# Side-chain swaps in a minibinder for a DUF5666 protein

The target was a DUF5666 domain-containing protein from a Candidatus Rokubacteria bacterium.

Target sequence: MKMKAKNAQGTVKSASPDSVVVAGKEKAKDTEWTFAVDSKTAIRKSGKAITAADLKPGDQVQVRYMDHEGKATAVAIQVKPGANAAKSTAPPAEKK

Starting binder: SMEDYREFRRFQVMLARRAERRVAREGKGMSGAEKDAYYWRLLNEYMPLVDAKAEEIYRRAAANN

A model of the two together, with the target as the first chain:
């Protein structure tokens, strides 16, 4: 079967140096991915490179991954700020 | 095969590093959110290259079998 790159979005449920669990919704259905990560996985937050250890439960992420024989491996993970809509039409979502 | 998987992964890692370098070079003055959007846009623009690489590997594997 031909390999393919895919995208996922969701909230970090747990993270370790070699795996990241992300919970999201796929057409209003709860979906959970367990992504393998390593030192080659490009993990970024607010324009900076970070590591899996910097991911925290509750972080909202988007993930570029490969699905190979039932295993999801992350190529890139980007943490979105909780107030990522701050550049949209709304003022800063967080007070203070 | 494992060799094909590692080749495909390595190609994608290379593209991600390329996108990072472009954002670092061209993104001076951008906010973190603007850099994030530009970075991800570059990754999406690279998707046809990723698809072409996967297809190349697939055809090569079929020819070797």
């Amino acid at each position: 079967m031909k390999m393919k790159a895919k995208n996922a979005q969701g909230t970090v449920k747990s993270a370790s140096p070699d795996s990241v669990v992300v919970a999201g919704k796929e057409k209003a259905k709860d979906t959970e991915w367990t992504f393998a990560v390593d030192s080659k996985t490009a993990i970024r937050k607010s324009g900076k490179a970070i590591t899996a250890a910097d991911l925290k439960p509750g972080d909202q992420v988007q993930v570029r991954y490969m699905d190979h024989e039932g295993k999801a491996t992350a190529v890139a993970i980007q943490v979105k700020p909780g107030a990522n809509a701050a550049k949209s039409t709304a003022p800063p979502a967080e007070k203070k | 095969s494992m060799e094909d998987y590692r080749e495909f992964r390595r190609f994608q890692v290379m593209l991600a590093r390329r996108a990072e370098r472009r954002v670092a070079r061209e993104g001076k003055g951008m906010s973190g959110a603007e850099k994030d959007a530009y970075y991800w846009r570059l990754l999406n623009e690279y998707m046809p290259l990723v698809d072409a690489k996967a297809e190349e590997i697939y055809r090569r594997a079929a020819a070797n079998n």

All structures and effects on binding described here were computed, not measured.

## Isoleucine in place of Glu20, arginine in place of Ala37, phenylalanine in place of Tyr39

Glu20, in the binder's first helix, formed a salt bridge with target Arg44. In the second helix, Tyr39 lay against that arginine, while Ala37 had no steady partner.

Together, the swaps were predicted to stabilize the complex greatly, and this candidate became the baseline. Ile20 and Phe39 still met target Arg44, Phe39 added target Ala76, and Arg37 made no lasting contact. These strands may favor nonpolar packing, though no swap was tested alone.

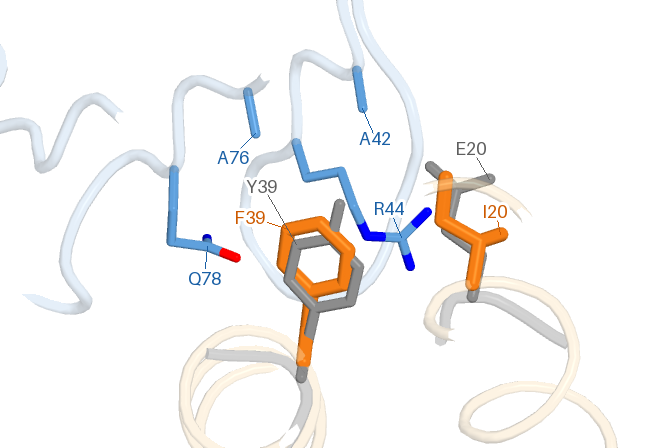
Phenylalanine in place of Tyr39 and isoleucine in place of Glu20 near target Arg44 and Ala76, with old side chains gray, new ones orange and target residues blue. Here and below, any dashes link polar atoms that lie close in one sampled model; the discussion ignores those that don't recur across predictions.

## Glutamine in place of Tyr5, phenylalanine in place of Met30, aspartate in place of Ala33

Binder Tyr5 touched target Met66 and His68 and hydrogen-bonded to Thr73. The binder's loop residue Met30 had no steady partner, and its Ala33 met target Pro81.

Predicted binding was essentially unchanged, so the baseline stood. Gln5 touched target Met3 and His68, Phe30 stayed unengaged, and Asp33 hydrogen-bonded to the target's Gly82 backbone. Gains may have offset losses.

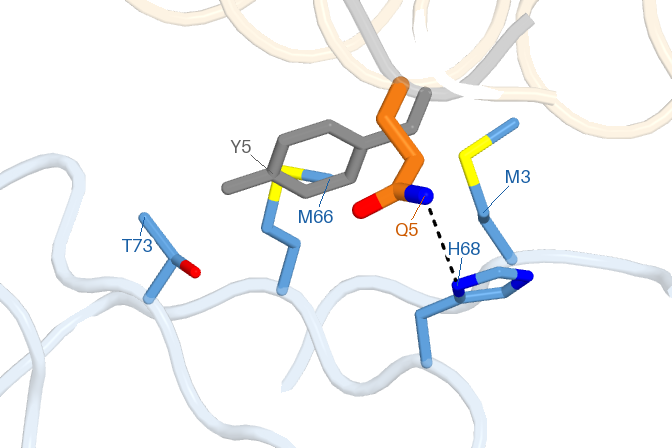
Glutamine in place of Tyr5, near target Met3, Met66, His68 and Thr73.

## Methionine in place of Arg9, glutamine in place of Gly32

Binder Arg9 formed a salt bridge with target Asp38 and touched Met66 and Thr73. Binder Gly32 grazed the target's Ser46–Gly47 loop.

The pair was predicted to improve binding and was carried forward. Met9 lay against target Met66 and Val75, and Gln32 against target Ser46. A better hydrophobic match, fuller loop contact or both could explain the gain.

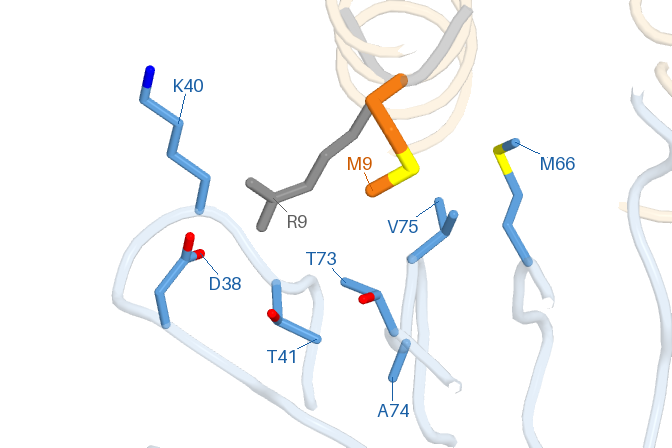
Methionine in place of Arg9, near target Asp38, Met66 and Val75.

## Asparagine in place of Gln12, glutamate in place of Ile20 and Tyr58

Binder Gln12 touched target Val75, Ile20 now only brushed target Ala42 and Arg44, and Tyr58 covered target Met1 and Lys2.

This candidate was predicted to impair binding. Asn12 retained target Val75, Glu20 made only glancing contacts, and Glu58 traded target Met1 for a hydrogen bond to the Met3 backbone. Lost nonpolar surface may have outweighed that bond.

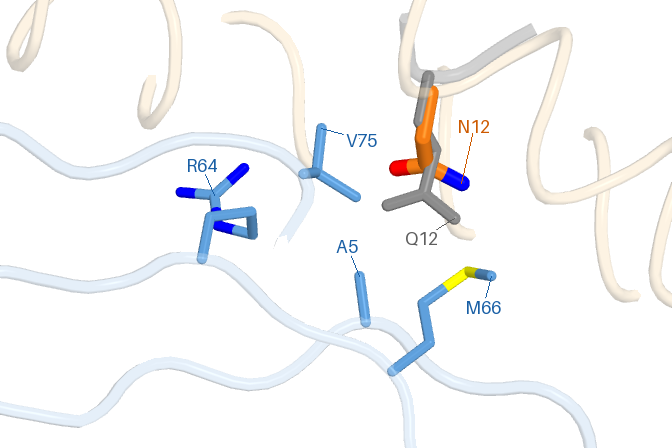
Asparagine in place of Gln12, near target Val75.

## Methionine in place of Gln12, glutamate in place of Trp40, alanine in place of Tyr58

Binder Trp40 spanned target Gln62, Val63, Arg64 and Gln78. Gln12 met target Val75, and Tyr58 the target's first two residues.

The swaps were predicted to destabilize the complex severely. Met12 added target Ala5, but Glu40 hardly reached the strands and Ala58 kept only target Lys2. Removing two aromatic side chains probably cost too much packing.

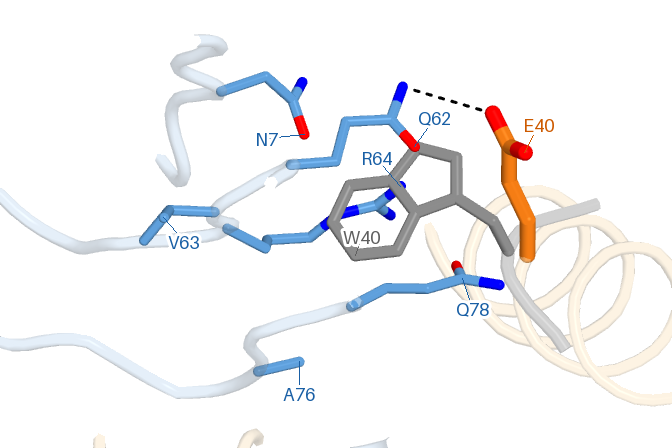
Glutamate in place of Trp40, near target Gln62, Arg64 and Gln78.

## Isoleucine in place of Gln12, tryptophan in place of Ala33

Binder Gln12 and Ala33 rested on target Val75 and Pro81, respectively.

Replacing them was predicted to impair binding greatly. Both contacts survived and Ile12 added target Met66, although binder Asp36 lost its hydrogen bond to target Ser46. The contacts did not readily explain so large a penalty.

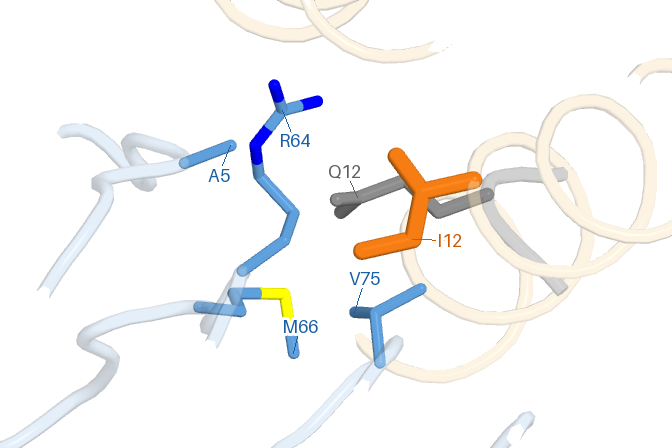
Isoleucine in place of Gln12, near target Met66 and Val75.

## Tryptophan in place of Tyr5, aspartate in place of Trp40, serine in place of Ala54

Binder Tyr5 engaged target Met3, Met66, His68 and Thr73. Binder Trp40 bridged two target strands, and Ala54 skimmed the target's amino terminus.

Strong destabilization was predicted. Trp5 lacked the bond to target Thr73, Asp40 only grazed target Gln78, and Ser54 hydrogen-bonded to the target's Met3 backbone. A short carboxylate probably could not replace the broad indole.

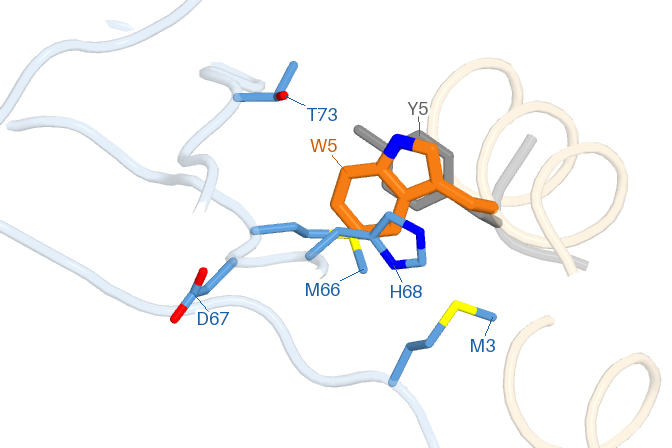
Tryptophan in place of Tyr5, near target Met66, Asp67 and His68.

## Glutamate in place of Trp40 and Tyr58

These binder aromatics covered the strands around target Arg64 and the target's amino terminus, respectively.

The candidate was predicted to impair binding severely. Both glutamates made only marginal contact. Despite nearby positive charges, these surfaces apparently rewarded packing more than opposite charge.

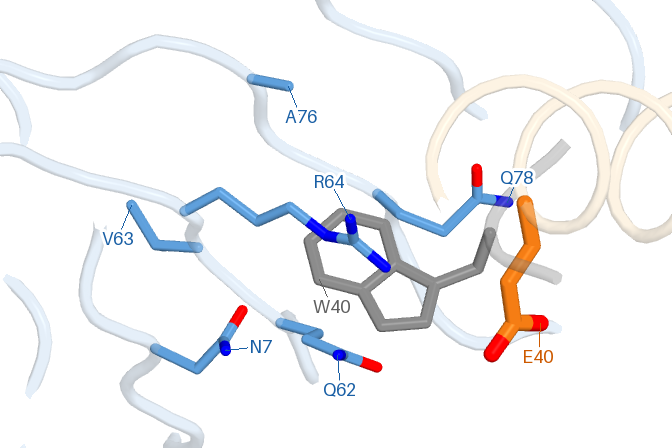
Glutamate in place of Trp40, near target Gln62, Val63 and Arg64.

## Histidine in place of Phe8, glutamate in place of Asp36, aspartate in place of Asn44

Binder Phe8 touched target Met3, Lys4 and Met66. Binder Asp36 hydrogen-bonded to target Gln78 and the Ser46–Gly47 backbone, and Asn44 to target Arg64.

These swaps were predicted to destabilize the complex greatly. The binder could not be placed reliably, leaving the structural cause unknown.

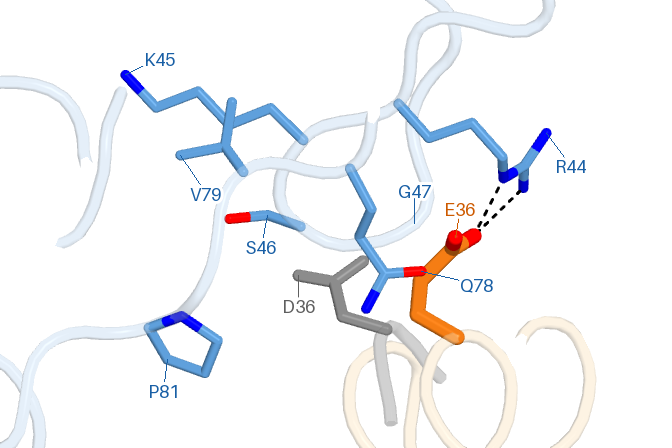
Glutamate in place of Asp36, near target Ser46, Gly47 and Gln78.

## Glutamine in place of Tyr5, asparagine in place of Gln12, glycine in place of Gln32

Binder Tyr5 lay on target Met66 and bonded to Thr73, while the binder's two glutamines met target Val75 and Ser46.

The combination was predicted to impair binding. Gln5 lost both those tyrosine contacts, Asn12 kept target Val75, and Gly32 merely skimmed the loop. Smaller side chains plausibly left the interface less filled.

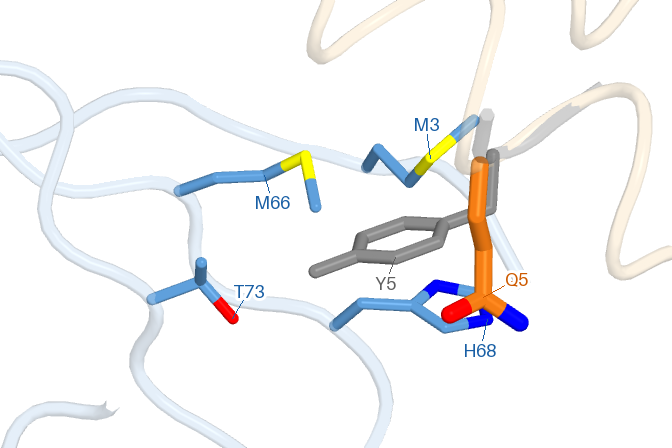
Glutamine in place of Tyr5, near target Met66 and Thr73.

## Proline in place of Asp4, asparagine in place of Leu43

Binder Asp4 brushed target Met3, and Leu43 lightly touched target Arg64 and Ala76.

The prediction was a much less stable complex. Pro4 remained peripheral, and Asn43 made a backbone hydrogen bond to target Arg64. Proline may have disturbed the first helix, or leucine may have supported the binder's fold.

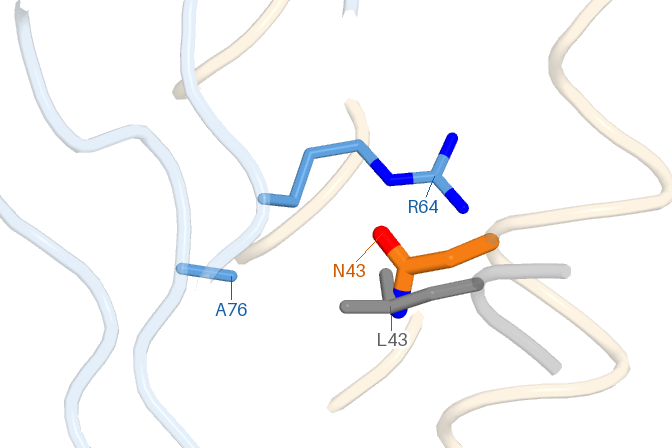
Asparagine in place of Leu43, near target Arg64 and Ala76.

## Tryptophan in place of Tyr5 and Phe39

Binder Tyr5 touched target Met3, Met66 and His68 and bonded to Thr73. Binder Phe39 met target Arg44, Ala76 and Gln78.

Enlarging both rings was predicted to impair binding greatly. Trp39 added target Ala42 and Ile77, but Trp5 lost both methionines and the hydrogen bond. Broader contact at one site apparently did not ensure a better overall fit.

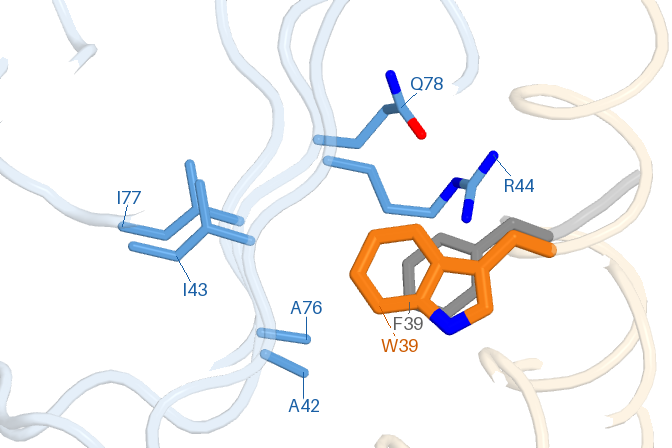
Tryptophan in place of Phe39, near target Ala42, Arg44 and Ile77.

## Isoleucine in place of Phe39, glycine in place of Ala54

Binder Phe39 lay across target Arg44, Ala76 and Gln78, while Ala54 grazed target Lys2 and Met3.

This pair was predicted to destabilize the complex strongly. Ile39 retained only target Arg44, and Gly54 scarcely reached target Met3. Isoleucine probably lacked the ring's reach, and glycine may have loosened the helix.

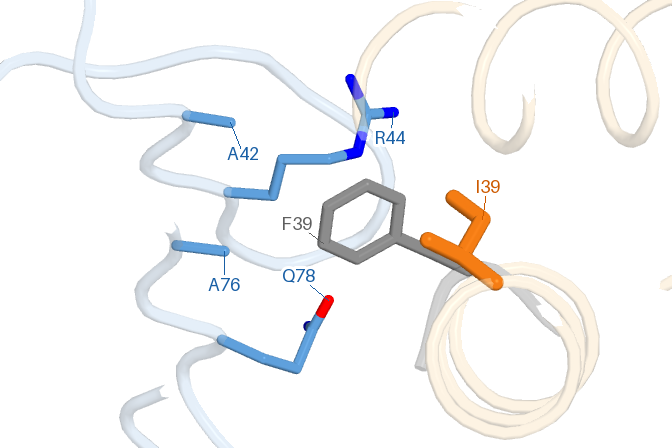
Isoleucine in place of Phe39, near target Arg44, Ala76 and Gln78.

## Glutamine in place of Tyr5, glycine in place of Gln32

Binder Tyr5 engaged target Met3, Met66, His68 and Thr73, and binder Gln32 touched target Ser46.

Binding was predicted to be impaired. Gln5 kept only target Met3 and His68, and Gly32 hardly met the loop. The earlier penalty with these swaps therefore did not require Asn12.

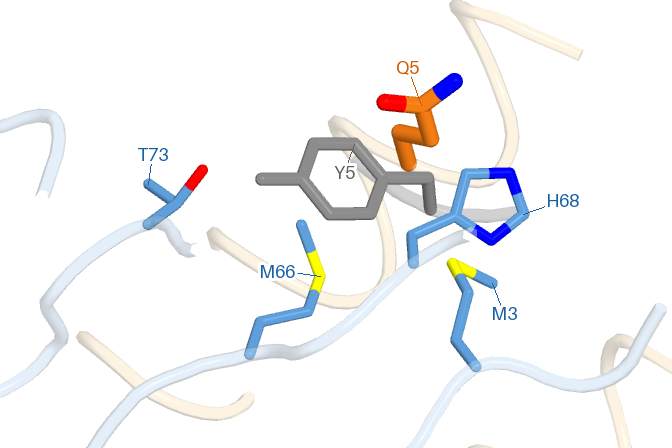
Glutamine in place of Tyr5, near target Met3 and His68.

## Tyrosine in place of Phe8, asparagine in place of Gln12

Binder Phe8 sat among target Met3, Lys4 and Met66, with Gln12 on target Val75.

These conservative swaps were predicted to destabilize the complex. All those contacts persisted, and Tyr8 added a hydrogen bond to the target's Ala5 backbone. The contacts offered no explanation, though stripping water from a hydroxyl can be costly.

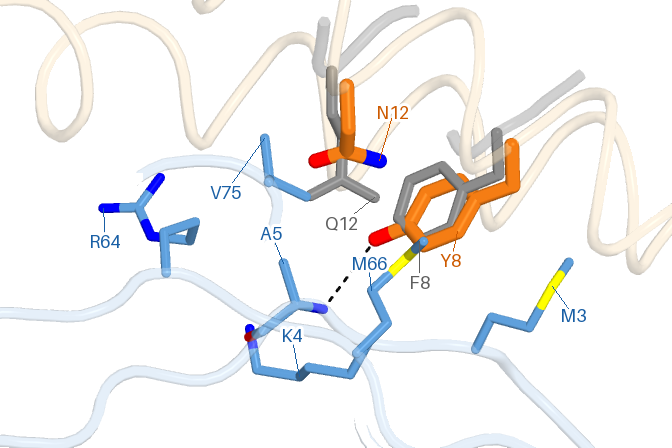
Tyrosine in place of Phe8 and asparagine in place of Gln12, near target Ala5, Met66 and Val75.

## Leucine in place of Met9, arginine in place of Trp40, aspartate in place of Leu43

Binder Met9 touched target Met66 and Val75, Trp40 covered the strands around target Arg64, and Leu43 brushed that arginine.

The candidate was predicted to impair binding severely. The binder shifted: Leu9 exchanged target Val75 for Thr73, Arg40 found no steady partner, and Asp43 formed a salt bridge with target Arg64. That bridge probably could not offset the missing indole.

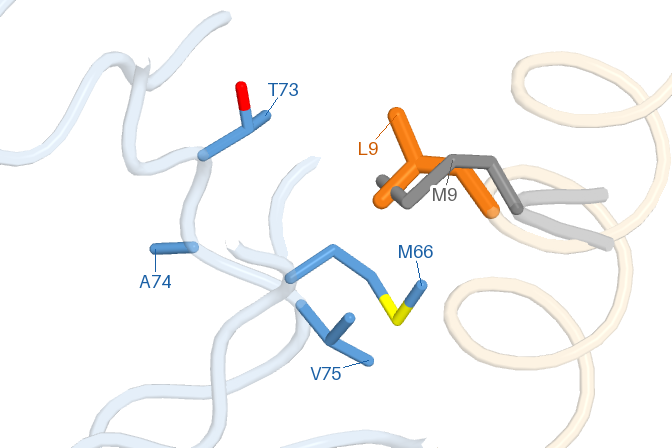
Leucine in place of Met9, near target Met66, Thr73 and Val75.

## The resulting binder and the target's preferences

The best design carried Met9, Ile20, Gln32, Arg37 and Phe39, which together were predicted to improve binding greatly over the start.

Final sequence: SMEDYREFMRFQVMLARRAIRRVAREGKGMSQAEKDRYFWRLLNEYMPLVDAKAEEIYRRAAANN

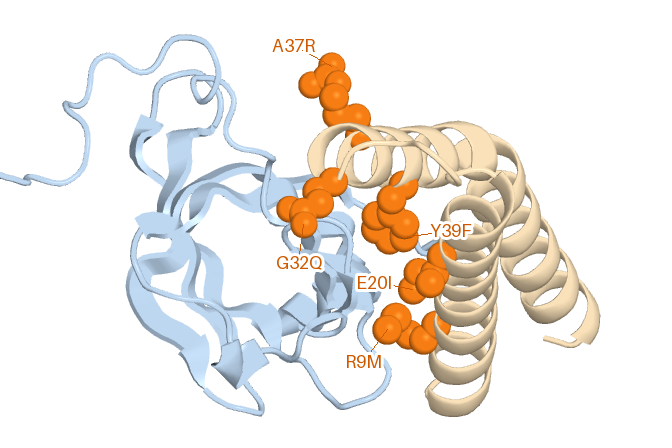
The final complex, with the target pale blue, the binder pale orange and side chains changed from the start as orange spheres.

The predictions favored aromatic and nonpolar binder side chains across the target's strands: tryptophan at 40, phenylalanine at 39 and 8, methionine at 9 and tyrosine at 5. Binder Tyr58 covered the target's amino terminus, and Gln12 met target Val75. Among the binder's polar residues, Gln32 and Asp36 engaged the target's Ser46 loop, and Asn44 bonded to target Arg64.

Because swaps always came in groups, individual preferences remained inferences. The predictions argued most consistently against charged residues at binder position 40 and against replacing Gln12 or Tyr58. They also disfavored candidates with tryptophan at 5, a larger or nonaromatic residue at 39, a polar residue at 43, or proline or glycine introduced into a helix.